Researcher: The target is an Hpt domain-containing protein from Tateyamaria, possibly just one domain of it. The site is almost entirely helical, with hydrophobic patches among charged side chains. The binder is an antibody Fv, numbered sequentially along each chain.

Target sequence: MAIDHDALKKLLDIVGGDPEDLAEFIEDFIEIAPNLVAEMRDGSSAADWEKVRIAAHTLKSNAKDLGAPDLSELSKALEDQCKTGNTAESVVLIDQIAAQTTAATAGLSEIDPATL

Starting design: VH: EVQLQESGPSLVKPSQTLSLTCSVTGDSITDDTWSWIRKFPGNKLEYMGYIDYDGDTYYHPSLKSRISITRDTSKNQHYLQLSSVTTEDTATYYCANQGLDYWGEGTLVTVSA VL: DIVLTQSPATLSVTPGDSVSLSCRASQSVYFYLHWYQQKSHESPRLLIKYKASLESGIPSRFSGSGSGTDFTLSINSVETEDFGMYFCQQDLNKYPTFGGGTKLEIK

The predicted pose of the binder on its target:
Amino acid sequence: MAIDHDALKKLLDIVGGDPEDLAEFIEDFIEIAPNLVAEMRDGSSAADWEKVRIAAHTLKSNAKDLGAPDLSELSKALEDQCKTGNTAESVVLIDQIAAQTTAATAGLSEIDPATL
Amino acid sequence: EVQLQESGPSLVKPSQTLSLTCSVTGDSITDDTWSWIRKFPGNKLEYMGYIDYDGDTYYHPSLKSRISITRDTSKNQHYLQLSSVTTEDTATYYCANQGLDYWGEGTLVTVSA
Amino acid sequence: DIVLTQSPATLSVTPGDSVSLSCRASQSVYFYLHWYQQKSHESPRLLIKYKASLESGIPSRFSGSGSGTDFTLSINSVETEDFGMYFCQQDLNKYPTFGGGTKLEIK
Repeated sequence: MAIDHDALKKLLDIVGGDPEDLAEFIEDFIEIAPNLVAEMRDGSSAADWEKVRIAAHTLKSNAKDLGAPDLSELSKALEDQCKTGNTAESVVLIDQIAAQTTAATAGLSEIDPATL
Repeated sequence: EVQLQESGPSLVKPSQTLSLTCSVTGDSITDDTWSWIRKFPGNKLEYMGYIDYDGDTYYHPSLKSRISITRDTSKNQHYLQLSSVTTEDTATYYCANQGLDYWGEGTLVTVSA
Repeated sequence: DIVLTQSPATLSVTPGDSVSLSCRASQSVYFYLHWYQQKSHESPRLLIKYKASLESGIPSRFSGSGSGTDFTLSINSVETEDFGMYFCQQDLNKYPTFGGGTKLEIK
């Protein structure tokens, strides 16, 4: 999974240019993203599509900011399914999101914010 | 420089629809998410909702049945409509960008018979 | 909704005092917590984003700290221009909510 370094450079600027602050942001994303996938699975299992939609919306935005555009696009697709009620394939899409979440967090953990 | 300006009637009668316009200069409204916030007497802030760059809207749950946020990209404006107002909707209404670092000057809307 | 509870509701101080304002979230917001100042007859002004990042043009006497559910805005040596309302705001799930505010006033 290729991490968009330009997105990370923009985020570094937003957090004040301090690489240690960006590292904290990355670490928080690495923690938050699997929790959002868990929320998606729990919501889907319970047919609580608003719960799934909120988790997908959050991951879409955070993944885009952190330079994981493929994860962001998958999350947008799940959000759209929840909005339209067309959720028949949501489990497959959540599995794809989980795989991309693993890849994105692995890629982000290899980023040295000081070298951006 | 991005600038935001709210406009609309300052007095609205109960049961009517409050309609406000936010005019944006210095940036295109398709490049950001645009929000409406209101401040009640007593200094309480309520985030009302937004319209994002895709045109998708998100509304505070307490307002969801009464609120509509729309935009006109050709005029670089976005709009707030709040239906069935009561005196409890008396507030100063602000528009802002996604980061809430650019705010309009605010417009006081009084709901009174 | 994620509820933000600010305390105290009012804080009366003399210029030169150092103060701390509290914001507690009903669930973890990680570092998606921001602080605003609103003076009389002005629009809110962003002071601190992402719990501790000082916005450009904000004096260094302002600082933020905390994590998870407990956050603090600190003002070292309050100046006369600092009196006004202070709000915390979260945007973890992009449904922002504001705290009830703390009024900082002259003793």

Modeller: The structures here are computed, and every effect on binding is a prediction drawn from them, not a measurement.

Researcher: The first round puts leucine in place of heavy Tyr53 and isoleucine in place of light Tyr50. What happens?

Modeller: Predicted binding is weaker. In the parent, the best design so far, heavy Tyr53 only grazes target Lys64, while light Tyr50 rests against target Ile14 and Phe25. The variant has no reliable pose, so its contacts cannot be read.

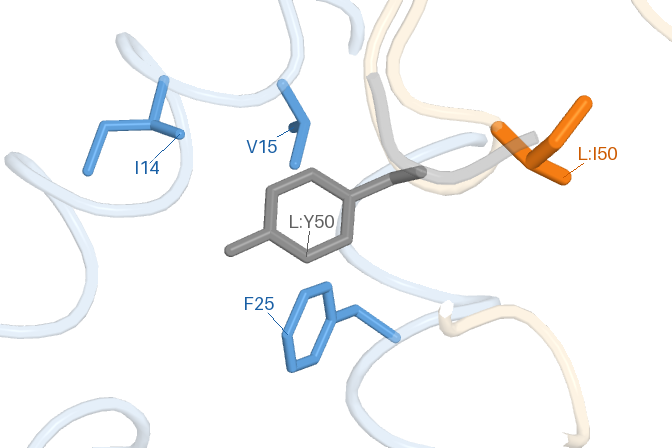
Isoleucine in place of light Tyr50, overlaid on the parent's pose near Ile14, Val15 and Phe25, with the old side chain gray, the new one orange and target residues blue. Dashes in these pictures mark polar contacts in a single prediction; the description keeps to bonds found in a majority of the models.

Researcher: And the same isoleucine with glutamine in place of heavy Asp54?

Modeller: This too is a poorer predicted binder, again without a dependable pose. Asp54 only brushes target Lys76 in the parent. The shared loss of light Tyr50 is a plausible cause, though neither round isolates it.

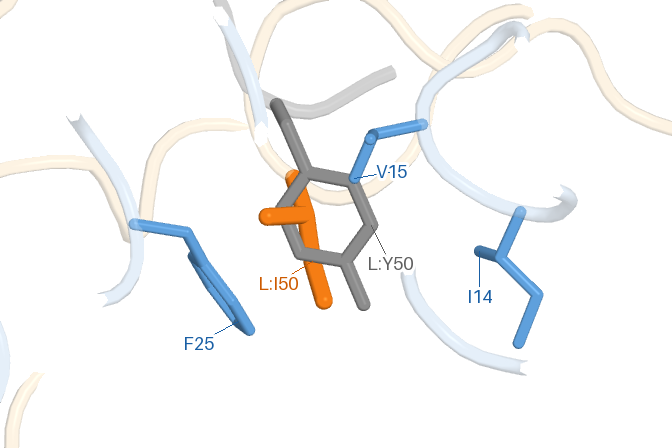
Isoleucine in place of light Tyr50, with target Ile14, Val15 and Phe25.

Researcher: What about tyrosine in place of light Phe31?

Modeller: Predicted binding is essentially unchanged. Either ring lies against target Phe25 and Asp28, and the hydroxyl adds no evident benefit. Phenylalanine stays.

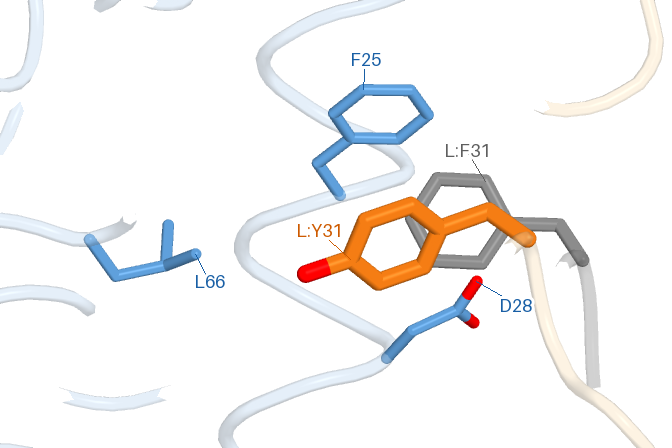
Tyrosine in place of light Phe31, with target Phe25, Asp28 and Leu66.

Researcher: Alanine in place of light Ser53, together with phenylalanine in place of light Leu92?

Modeller: Predicted binding is much stronger, and both mutations enter the parent. Alanine gives up serine's hydrogen bond to the backbone of target Val15 but still sits against that residue. Leu92 scarcely reaches target Ile32, Thr58 and Asn62, whereas phenylalanine packs against Ile32 and Thr58. The larger ring may fill that space better, but the credit belongs to the pair.

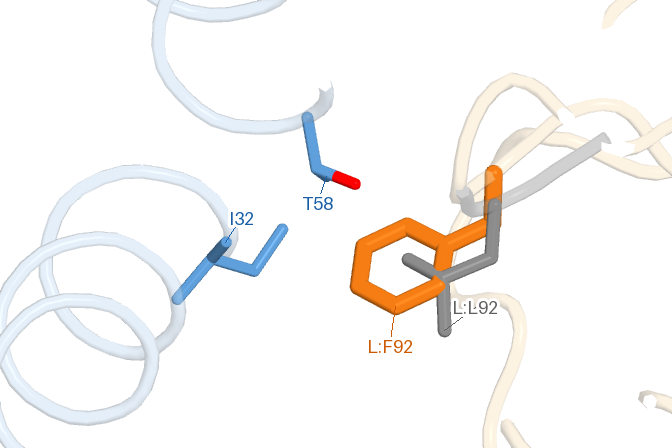
Phenylalanine in place of light Leu92, with target Ile32 and Thr58.

Researcher: How does lysine fare in place of heavy Tyr58?

Modeller: It makes a poorer predicted binder. Tyrosine leans on target His57 and hydrogen-bonds to it and to Glu79. Lysine trades these for a salt bridge with target Glu50 and brings its positive charge near Arg53, apparently a losing exchange.

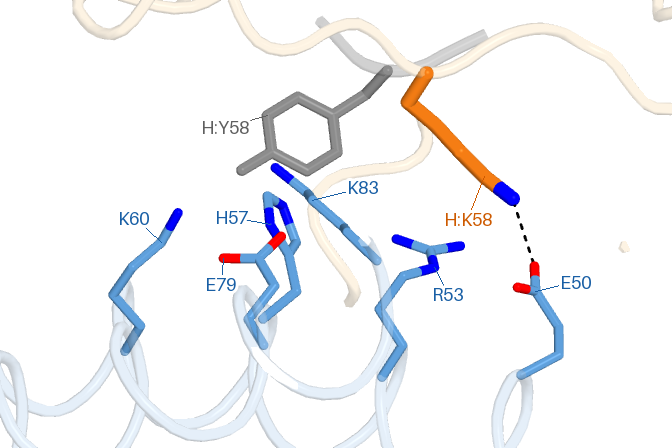
Lysine in place of heavy Tyr58, with target Glu50, Arg53, His57 and Glu79 among the residues drawn.

Researcher: Glutamate in place of light Lys94?

Modeller: Predicted binding is greatly improved, and the mutation is kept. Both side chains lie against target His57, but glutamate adds a salt bridge with Arg53, which seems to outweigh having target Glu79 nearby. Elsewhere, light Phe31 gains contact with target Asp21.

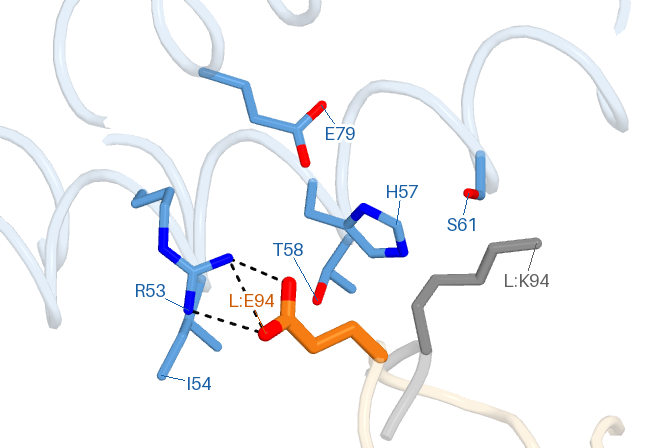
Glutamate in place of light Lys94, with target Arg53, His57 and Glu79 among the residues drawn.

Researcher: Arginine in place of light Lys51?

Modeller: Predicted binding is reduced. Either residue forms a salt bridge with target Glu24. With arginine, however, light Phe31 moves from target Asp21 and Glu24 to Asp28, and light Tyr32 loses its packing against target Phe25. The bulkier tip may disturb the local fit.

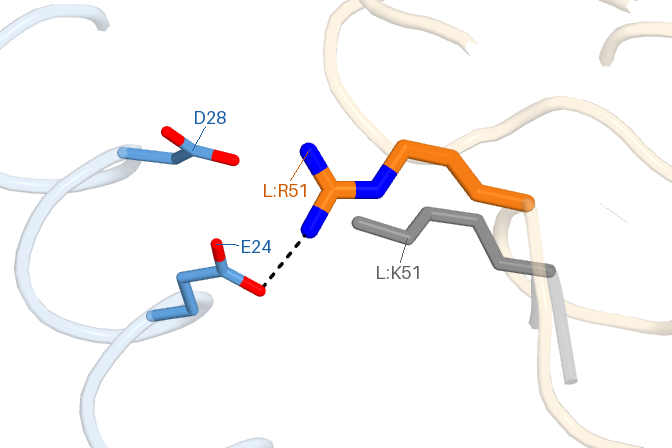
Arginine in place of light Lys51, with target Glu24 and Asp28.

Researcher: What does tyrosine in place of light Phe31 do in the current parent?

Modeller: Here predicted binding is weaker. Phenylalanine now nestles among target Val15, Asp21, Glu24 and Phe25. Tyrosine takes its earlier position against Phe25 and Asp28, and light Tyr32 comes off Phe25. Perhaps the hydroxyl cannot fit the newer seat, which would explain why it costs something only now.

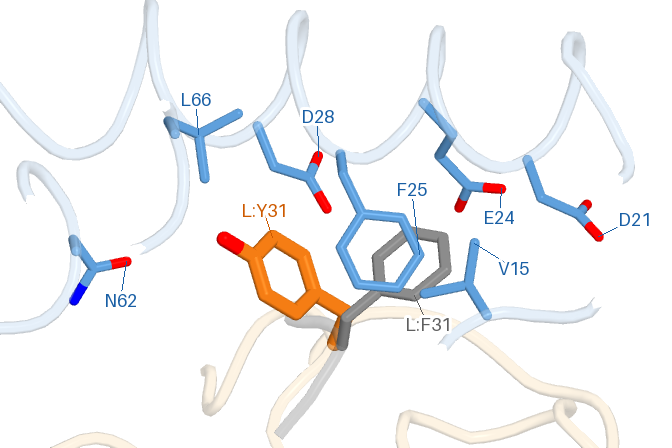
Tyrosine in place of light Phe31, with target Val15, Asp21, Glu24, Phe25 and Asp28 among the residues drawn.

Researcher: Valine in place of light Tyr50?

Modeller: That is a far poorer predicted binder. Valine touches the same target residues, Ile14, Val15 and Phe25, while light Phe31 slips from target Asp21 to Asp28. A small branched side chain probably covers this hydrophobic patch less fully than a ring.

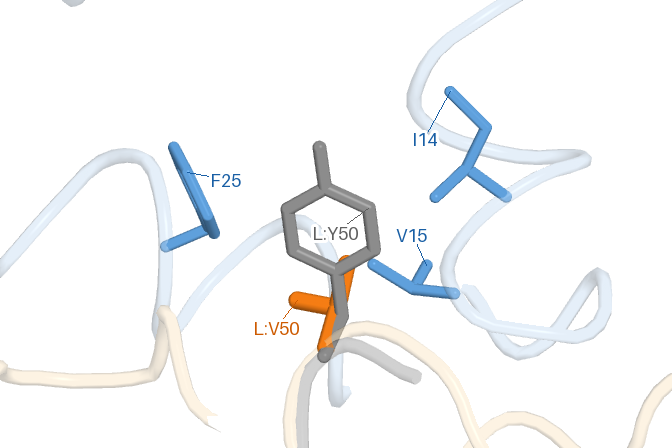
Valine in place of light Tyr50, with target Ile14, Val15 and Phe25.

Researcher: And methionine in place of light Tyr50?

Modeller: Predicted binding is reduced. Methionine holds target Phe25 but loses Ile14 and Val15, and light Phe31 shifts the same way. Hydrophobicity alone seems insufficient, though the contacts don't explain why valine costs more.

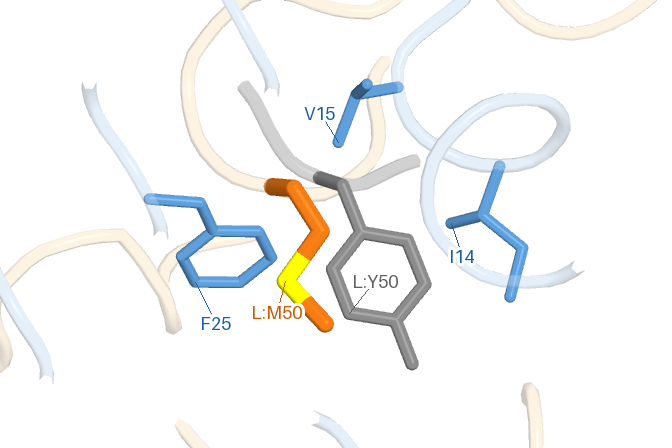
Methionine in place of light Tyr50, with target Ile14, Val15 and Phe25.

Researcher: Serine in place of light Lys51?

Modeller: Predicted binding is much weaker. Short and uncharged, serine loses the salt bridge with target Glu24 and makes no lasting contact. Light Phe31 again leaves target Asp21 for Asp28, light Tyr32 loses Phe25, and light Tyr50 loses Val15. Lysine may therefore anchor its aromatic neighbours.

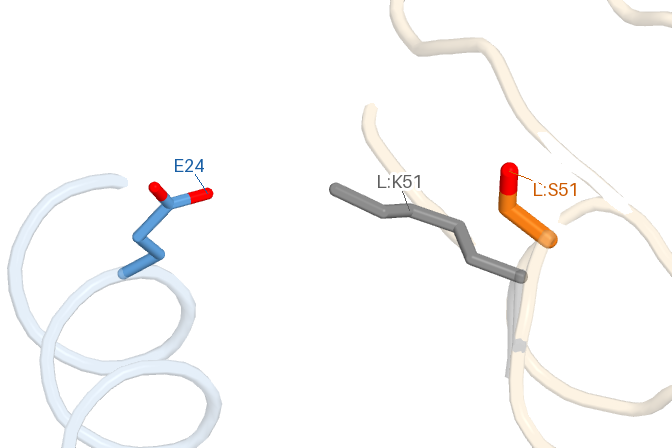
Serine in place of light Lys51, with target Glu24.

Researcher: Glutamate in place of light Asn93, plus leucine in place of light Tyr95?

Modeller: The pair gives a better predicted binder and is carried forward. Asn93 skims target His57 and Thr58, and glutamate skims only Thr58. Tyr95 hydrogen-bonds to target Glu50 and Arg53 and rests on Ile54, while leucine makes no persistent contact. These changes don't account for the gain, and neither mutation can be singled out.

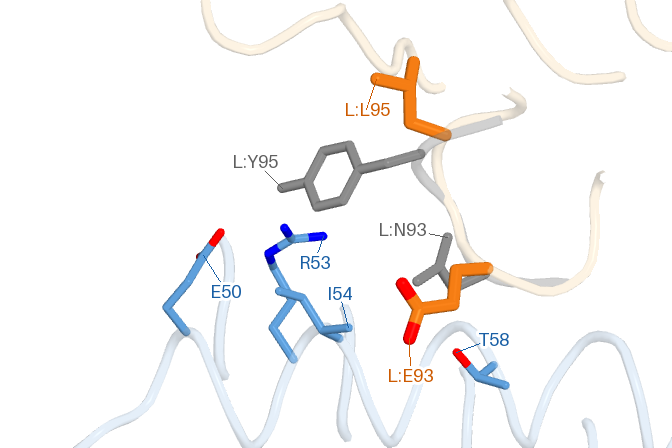
Leucine in place of light Tyr95 and glutamate in place of light Asn93, with target Glu50, Arg53, Ile54 and Thr58.

Researcher: Glutamate in place of heavy Asp54, with arginine in place of light Lys51?

Modeller: Predicted binding is weaker. Glutamate keeps aspartate's salt bridge with target Lys76 and adds packing against it. Arginine keeps the bridge to target Glu24, and light Phe31 picks up Asp28. The contacts offer no clear reason for the drop.

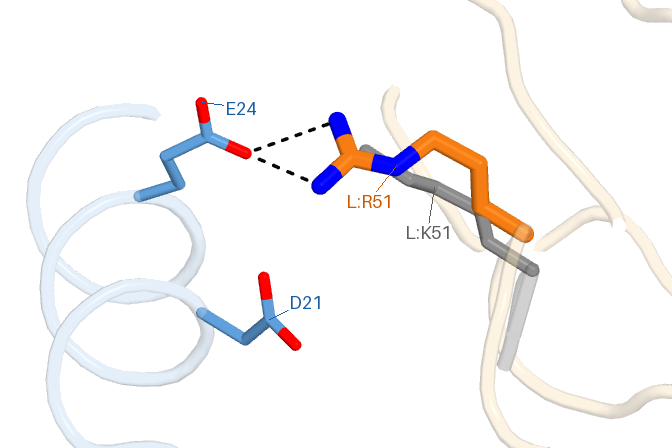
Arginine in place of light Lys51, with target Asp21 and Glu24.

Researcher: What about arginine in place of light Lys51 alone, in this parent?

Modeller: It is again a poorer predicted binder. The bridge to target Glu24 survives, but light Tyr32 loses a hydrogen bond to target Asp65. Side-chain shape appears to matter alongside charge, and arginine could explain the previous round too.

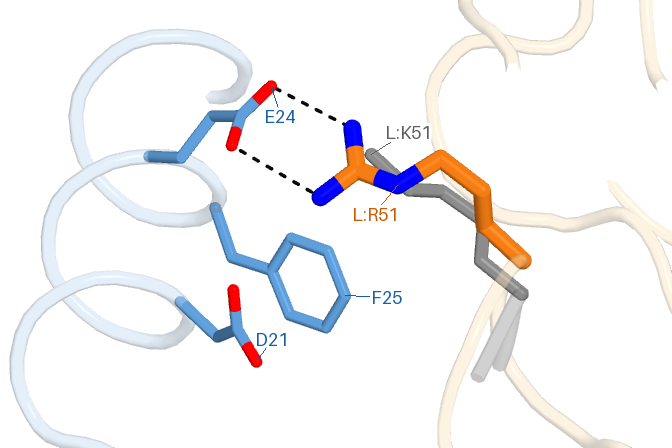
Arginine in place of light Lys51, with target Asp21, Glu24 and Phe25.

Researcher: And that arginine with alanine in place of heavy Asp101?

Modeller: Predicted binding is sharply reduced. Neither aspartate nor alanine makes steady contact with the target. Arginine still pairs with target Glu24, but light Phe31 moves from Asp21 and Glu24 to Asp28, and light Tyr32 leaves Phe25. Since the drop exceeds arginine's alone, Asp101 may support the antibody's own structure.

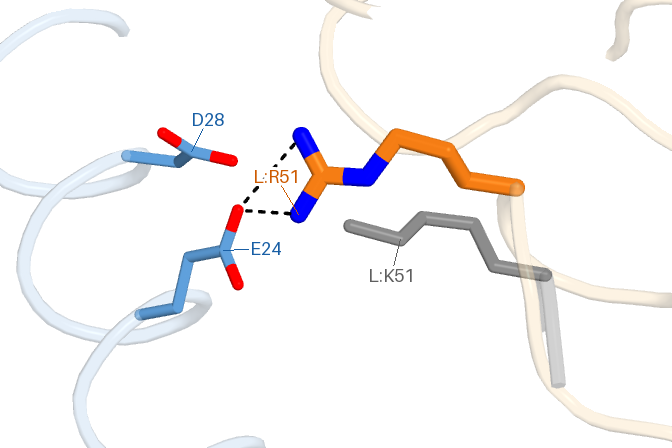
Arginine in place of light Lys51, with target Glu24 and Asp28.

Researcher: Which design is best overall?

Modeller: The one with light Ala53, Phe92, Glu93, Glu94 and Leu95, and the original heavy chain. It is a far better predicted binder than the start, with a confidently modelled interface.

Final design: VH: EVQLQESGPSLVKPSQTLSLTCSVTGDSITDDTWSWIRKFPGNKLEYMGYIDYDGDTYYHPSLKSRISITRDTSKNQHYLQLSSVTTEDTATYYCANQGLDYWGEGTLVTVSA VL: DIVLTQSPATLSVTPGDSVSLSCRASQSVYFYLHWYQQKSHESPRLLIKYKAALESGIPSRFSGSGSGTDFTLSINSVETEDFGMYFCQQDFEELPTFGGGTKLEIK

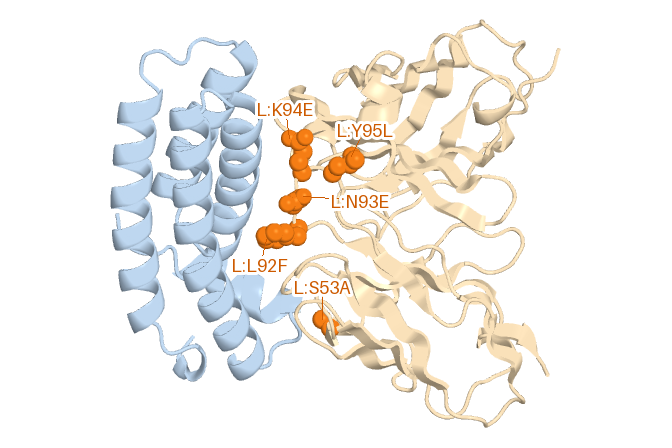
The whole final complex, with the target pale blue, the binder pale orange and side chains that differ from the start as orange spheres.

Researcher: What does this target want from a binder?

Modeller: The predictions favor aromatic rings around target Phe25: light Tyr50, which also covers Ile14 and Val15, light Phe31, and light Tyr32, which hydrogen-bonds to Asn62 and Asp65. Light Phe92 against target Ile32 and Thr58 is favored in combination with light Ala53 against Val15.

They also favor complementary charges, with light Lys51 facing target Glu24 and light Glu94 facing Arg53. On the heavy chain, Tyr58 supplies packing and hydrogen bonds around target His57, Glu79 and Lys83, while Asp54 and Asp56 pair with target Lys76.

They disfavor aliphatic replacements for light Tyr50, arginine or serine in place of light Lys51, tyrosine in place of light Phe31, and lysine at heavy position 58 or light position 94, near target Arg53.